# Editing a minibinder against a Flavobacteriia HPt domain-containing protein

The target is an HPt domain-containing protein from Flavobacteriia.

Target sequence: MTPNNQIKSNIVDLTFLNENFGQDYDSYSQMIVYFLEQSDEKVQQLKESVQTSDFINIKAAAHFLKSSFNVMGLKSTQSLIEMEHLSIQQSNIEKISELLKEVVIDFDESVVEYKRILSIVTAPK

Starting binder: GKKIEKILKFFRRLLKNPSIPPDNFEFIFGFLIKLIDKEDEDEEEKEEVKKILKEKIEDFREDLQ

All structures and binding outcomes here are computed, and none has been measured in an experiment.

## The binder's second helix

Q: What happens when binder Asn24 is changed to Asp?

A: Predicted affinity increases, and this candidate becomes the current lead. Both residues hydrogen-bond to target Ser67 and Asn70 and rest against Asn70 and Val71. Asp adds negative charge in a similar shape, but the unchanged contacts leave the gain unexplained.

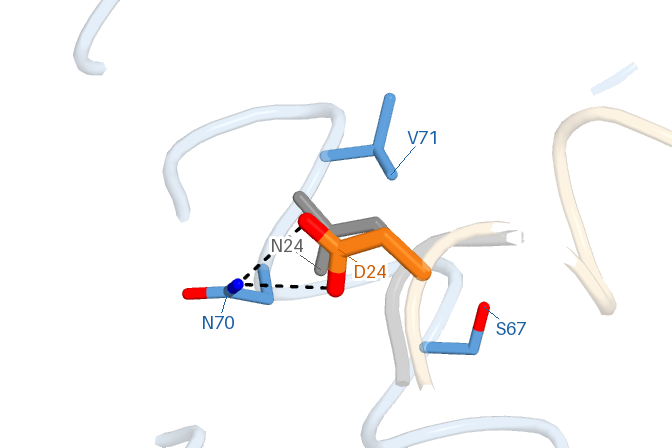
Binder Asn24 (gray) to Asp (orange), with target Ser67, Asn70 and Val71 in blue. Here and below, any dashes link polar atoms that lie close in one sampled model; some don't hold up in repeat predictions, and the text doesn't count them.

Q: How does the neighboring edit, Phe25 to Tyr, fare?

A: The modelled interaction gets weaker. Phe only grazes target Ser67, and Tyr finds no lasting partner, while binder Arg13 gains a hydrogen bond to target Asn20. These changes offer no clear cause.

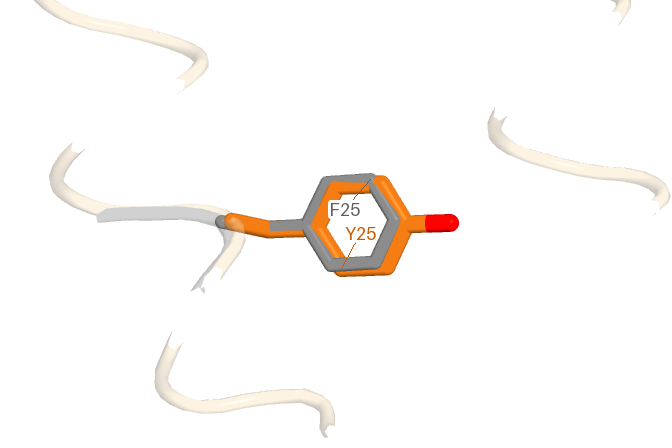
Binder Phe25 to Tyr, with no target residue near enough to draw.

Q: What about binder Phe31 to Lys?

A: Predicted affinity decreases sharply. Phe31 nestles against target Phe21, Gln30, Met31 and Tyr34; with Lys, the binder cannot be placed reliably. This largely nonpolar patch probably suits a ring much better than a charge.

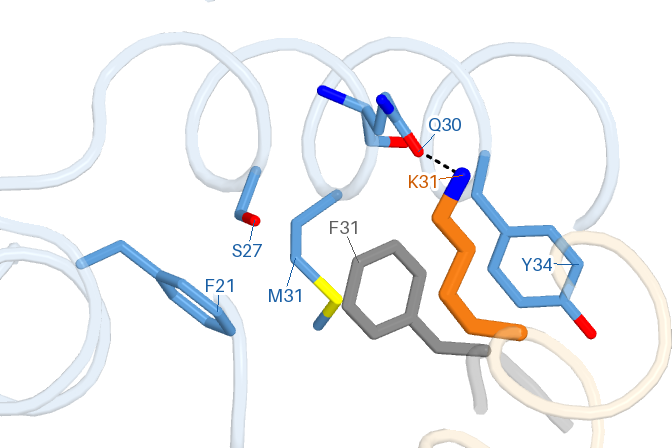
Binder Phe31 to Lys, with target Phe21, Ser27, Gln30, Met31 and Tyr34.

Q: Does changing binder Lys34 to Arg matter?

A: Predicted binding stays about level, so Lys remains. Arg keeps the contact with target Tyr34 and adds a salt bridge to Glu37, which may barely repay the cost of taking those charges from water.

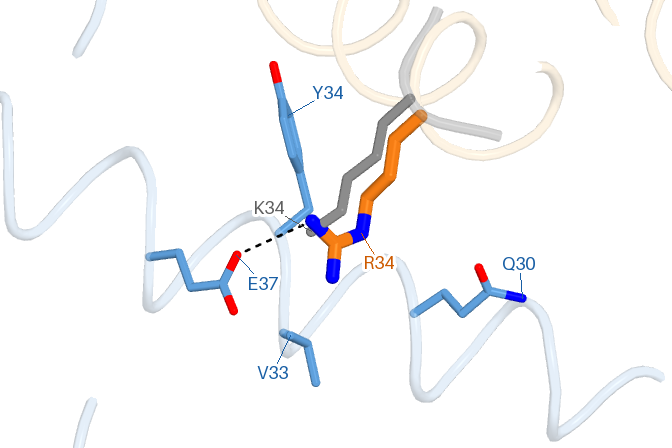
Binder Lys34 to Arg, near target Gln30, Val33, Tyr34 and Glu37.

Q: What follows from binder Phe27 to Ile?

A: This edit is expected to reduce affinity. Phe27 touches target Met31, Tyr34, Phe35, Phe64, Ser67, Ser68, Val71 and Met72, whereas Ile reaches only Phe64, Ser67 and Ser68. The smaller side chain probably underfills this pocket, and new links from binder Lys3 to target Asp26 and Ser27 do not compensate.

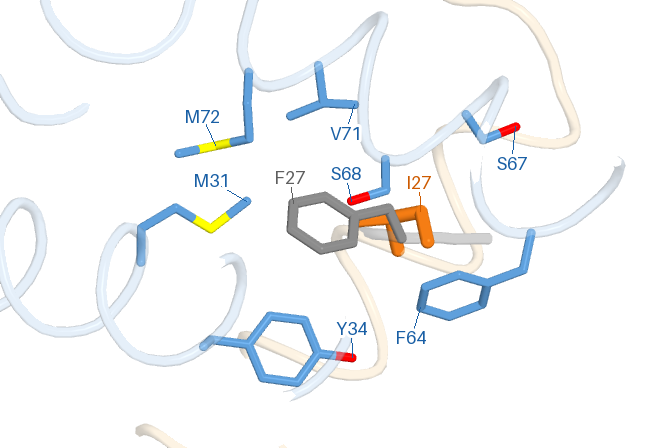
Binder Phe27 to Ile, among target residues including Met31, Tyr34, Phe64 and Val71.

## Aromatic positions on the first and second helices

Q: In the binder's first helix, what does Phe10 to Trp do?

A: The modelled interaction is essentially unchanged, and Phe stays. Trp still lies against target Asn20 and Phe21, also reaches Phe16, and hydrogen-bonds to Asn20, with no evident benefit from the extra contact.

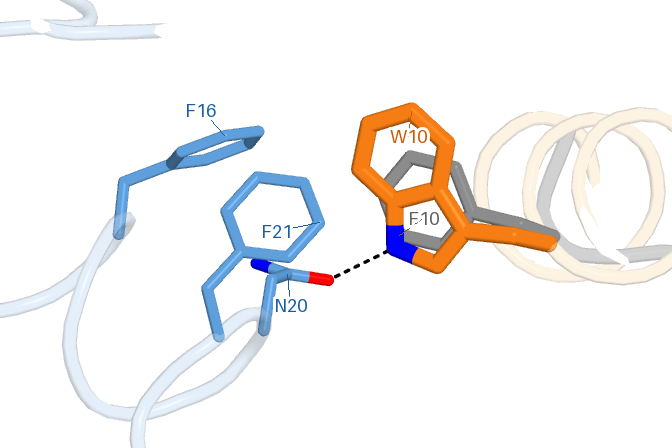
Binder Phe10 to Trp, with target Phe16, Asn20 and Phe21.

Q: Back in the second helix, how does Phe31 to Thr fare?

A: The candidate is far less likely to bind, by the model, and no dependable bound arrangement emerges. Small, polar Thr presumably cannot replace the ring against target Phe21, Gln30, Met31 and Tyr34.

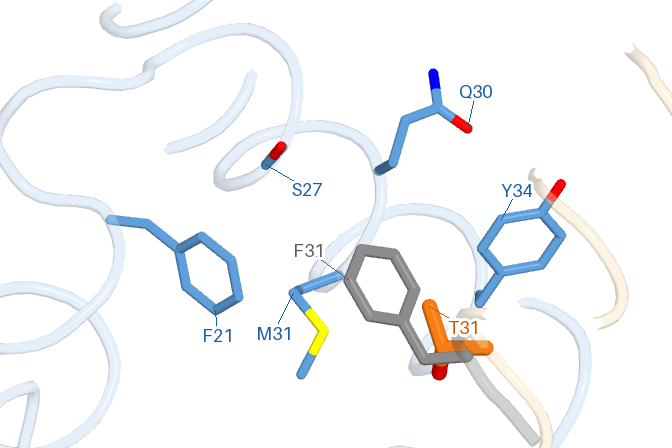
Binder Phe31 to Thr, with target Phe21, Ser27, Gln30, Met31 and Tyr34.

Q: And binder Phe31 to Val?

A: It is predicted to diminish binding greatly. Val retains target Met31 and Tyr34 but loses Phe21 and Gln30, although binder Ile20 now meets target Phe16. Being nonpolar seems insufficient here without the ring's reach.

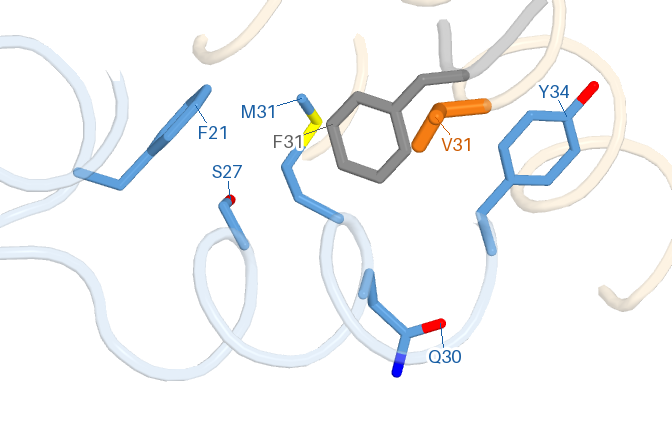
Binder Phe31 to Val, with target Phe21, Ser27, Gln30, Met31 and Tyr34.

Q: What comes of binder Phe10 to Tyr?

A: Predicted affinity holds steady, and the edit is not kept. Tyr stays against target Phe21, trading contact with Asn20 for a hydrogen bond to target Asp24. Binder Lys6 also pairs with that Asp, and binder Arg13 and Leu14 engage target Asn20. Different aromatic rings appear acceptable here.

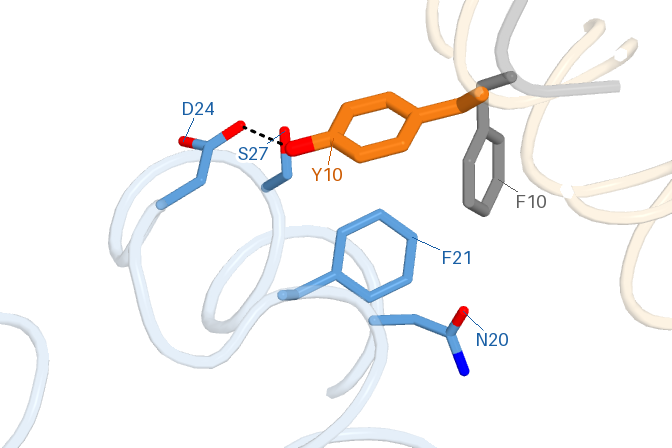
Binder Phe10 to Tyr, near target Asn20, Phe21, Asp24 and Ser27.

Q: How does binder Phe31 to Arg compare with the current lead?

A: The modelled interaction gets much weaker, leaving the binder's placement uncertain. Arg is long and has a flat tip, but its charge probably makes it a poor substitute for Phe against target Phe21, Met31 and Tyr34.

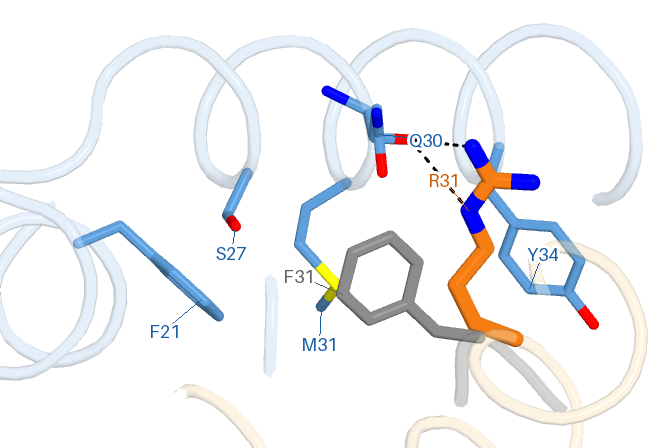
Binder Phe31 to Arg, with target Phe21, Ser27, Gln30, Met31 and Tyr34.

Q: What is the effect of binder Phe27 to Trp?

A: Expected affinity hardly moves, so Trp is not adopted. It preserves most pocket contacts and hydrogen-bonds to target Gln38, but gives up Met31 and Ser67. Binder Glu26 also loses its hydrogen bond to target His63. Gains and losses may cancel.

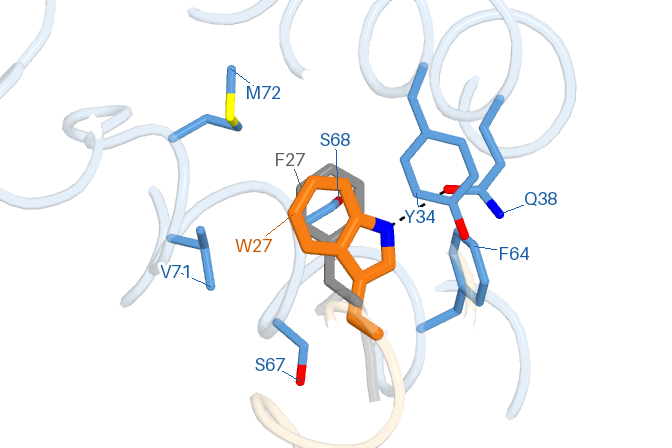
Binder Phe27 to Trp, among target residues including Tyr34, Gln38, Phe64 and Met72.

## Along the second helix

Q: What happens with binder Leu35 to Lys?

A: The edit is predicted to boost binding and joins Asp24 in the current lead. Leu simply leans on target Gln30, whereas Lys hydrogen-bonds to Ser27 and Gln30. A flexible hydrogen-bond donor seems better matched to this polar stretch of target helix.

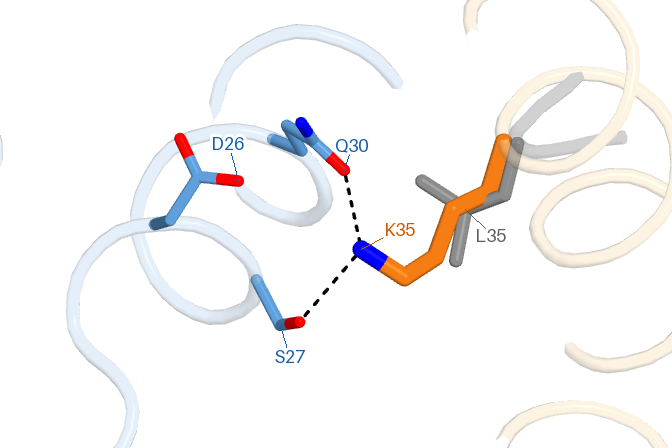
Binder Leu35 to Lys, with target Asp26, Ser27 and Gln30.

Q: How does binder Phe27 to Tyr fare?

A: The modelled interaction gets stronger, and Tyr27 is carried forward. The ring keeps most of its neighbors, losing target Phe35, Met72 and a backbone hydrogen bond with Ser67. Binder Asp24 rearranges its hold on target Ser67, binder Glu26 releases target His63, and binder Glu39 approaches the like-charged target Asp26. Aromatic bulk probably preserves the fit, but these contacts do not explain Tyr's advantage.

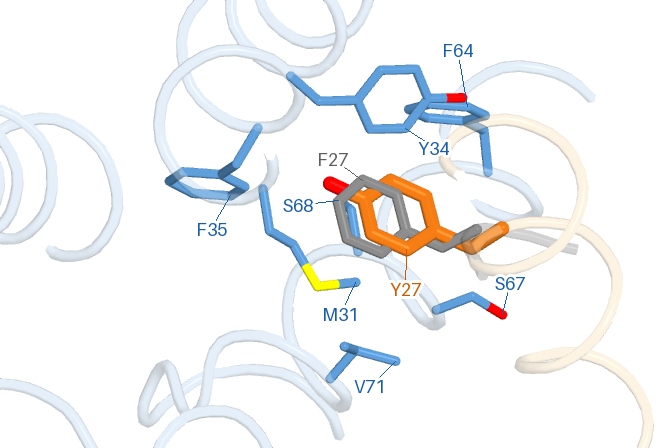
Binder Phe27 to Tyr, among target residues including Met31, Tyr34, Phe64 and Ser67.

Q: What does binder Ile28 to Leu do?

A: Predicted affinity decreases. Either isomer touches target Phe16 and Val71, but with Leu, binder Phe31 loses target Phe21, and binder Glu39 moves away from target Asp26. Ile's branching may help seat the nearby Phe31 ring.

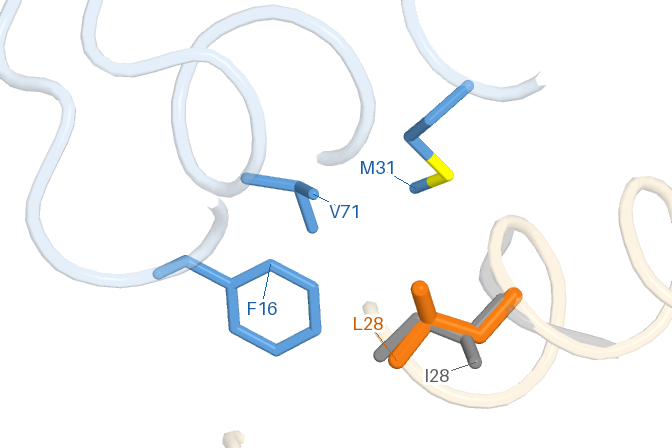
Binder Ile28 to Leu, with target Phe16, Met31 and Val71.

Q: What about binder Lys34 to Asn?

A: The candidate is about as likely to bind, by the model, and Lys stays. Asn rests on target Tyr34 just as Lys and Arg do, suggesting that positive charge is dispensable here.

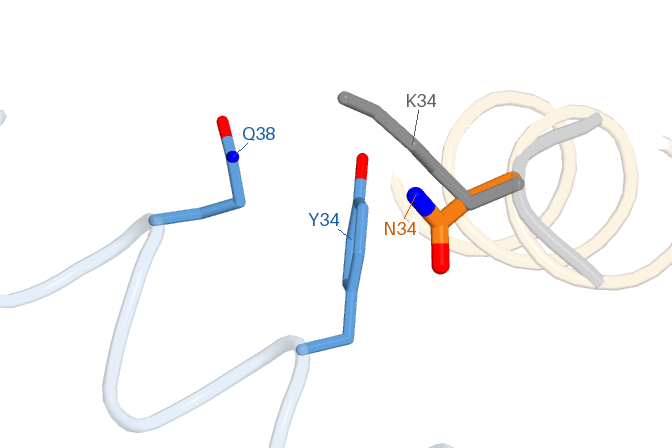
Binder Lys34 to Asn, beside target Tyr34 and Gln38.

Q: Does changing binder Lys38 to Ile matter?

A: It is expected to reduce affinity. Lys38 has no stable target partner in the current lead, and Ile merely brushes target Gln30. Binder Glu39 leaves target Asp26 and hydrogen-bonds to Gln30, a seemingly helpful shift, so the contacts do not account for the loss.

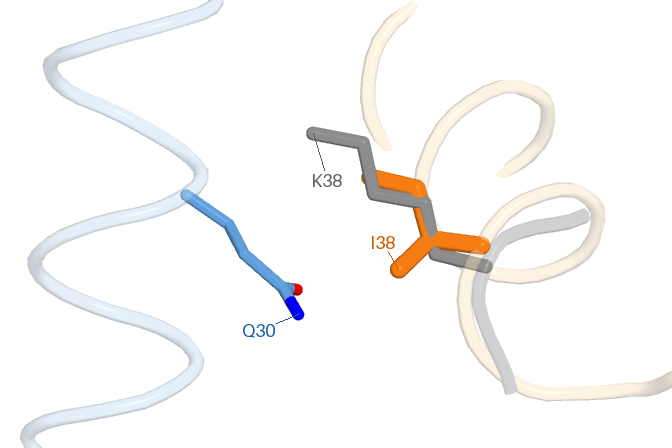
Binder Lys38 to Ile, beside target Gln30.

## The third and first helices

Q: In the binder's third helix, what does Leu64 to Asn do?

A: Predicted binding is much the same, and Leu remains. Neither residue makes lasting contact with the target, which probably explains the indifference.

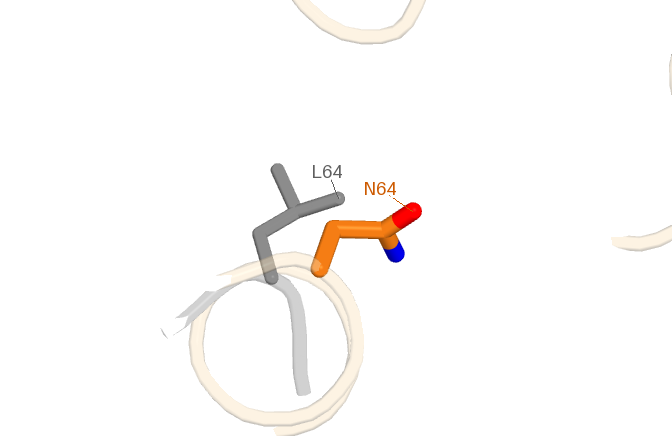
Binder Leu64 to Asn, with no target residue close enough to show.

Q: In the first helix, how does Phe10 to Lys fare?

A: Predicted affinity decreases steeply. Lys still touches target Phe21 and replaces packing against Asn20 with a hydrogen bond to its backbone. Nearby binder residues gain contacts with target Phe16 and Asn20, but binder Asp23 loses its salt bridge to target Lys66, and binder Asp24 its hydrogen bond to target Ser67. A ring here may help position the whole binder.

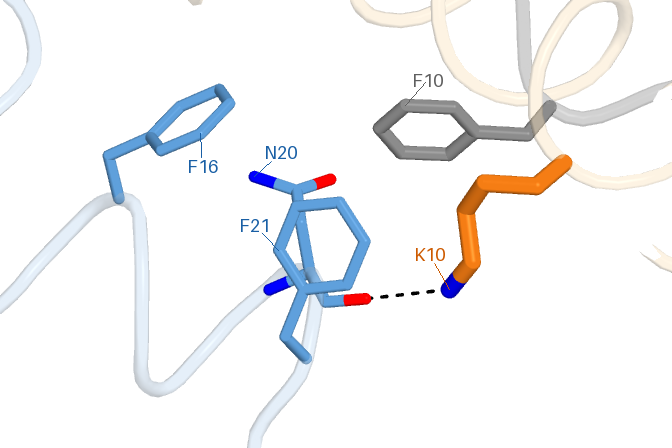
Binder Phe10 to Lys, with target Phe16, Asn20 and Phe21.

## The whole interface

The best design carries Asn24 to Asp, Leu35 to Lys and Phe27 to Tyr. Its interface is confidently modelled, and it is predicted to be far more likely to bind than the starting binder.

Final sequence: GKKIEKILKFFRRLLKNPSIPPDDFEYIFGFLIKKIDKEDEDEEEKEEVKKILKEKIEDFREDLQ

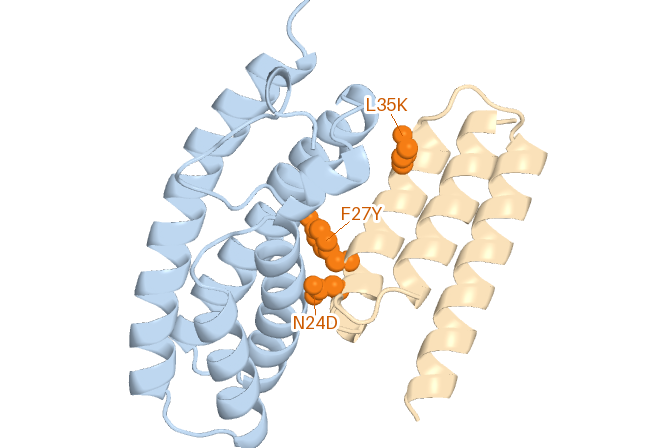
The final complex, with the target pale blue, the binder pale orange and the edited side chains as orange spheres.

The predictions favor an aromatic core on the binder. Position 31 is the strictest, needing Phe against target Phe21, Met31 and Tyr34 rather than Lys, Arg, Thr or Val. Position 27 prefers Tyr in the pocket around target Phe64 and Val71, with Phe and Trp tolerated. Position 10 accepts Phe, Tyr or Trp beside target Phe21, and position 28 prefers Ile to Leu against target Phe16 and Val71.

Around that core, the predictions favor polar partners: binder Asp24 by target Ser67 and Asn70, and binder Lys35 by target Ser27 and Gln30. Binder Asp23 pairs with target Lys66, though no candidate varies it. Binder positions 34 and 64 tolerate the edits tried, while Phe25 and Lys38 fare better than their replacements. Above all, the predictions argue against exchanging the core rings for small or charged side chains.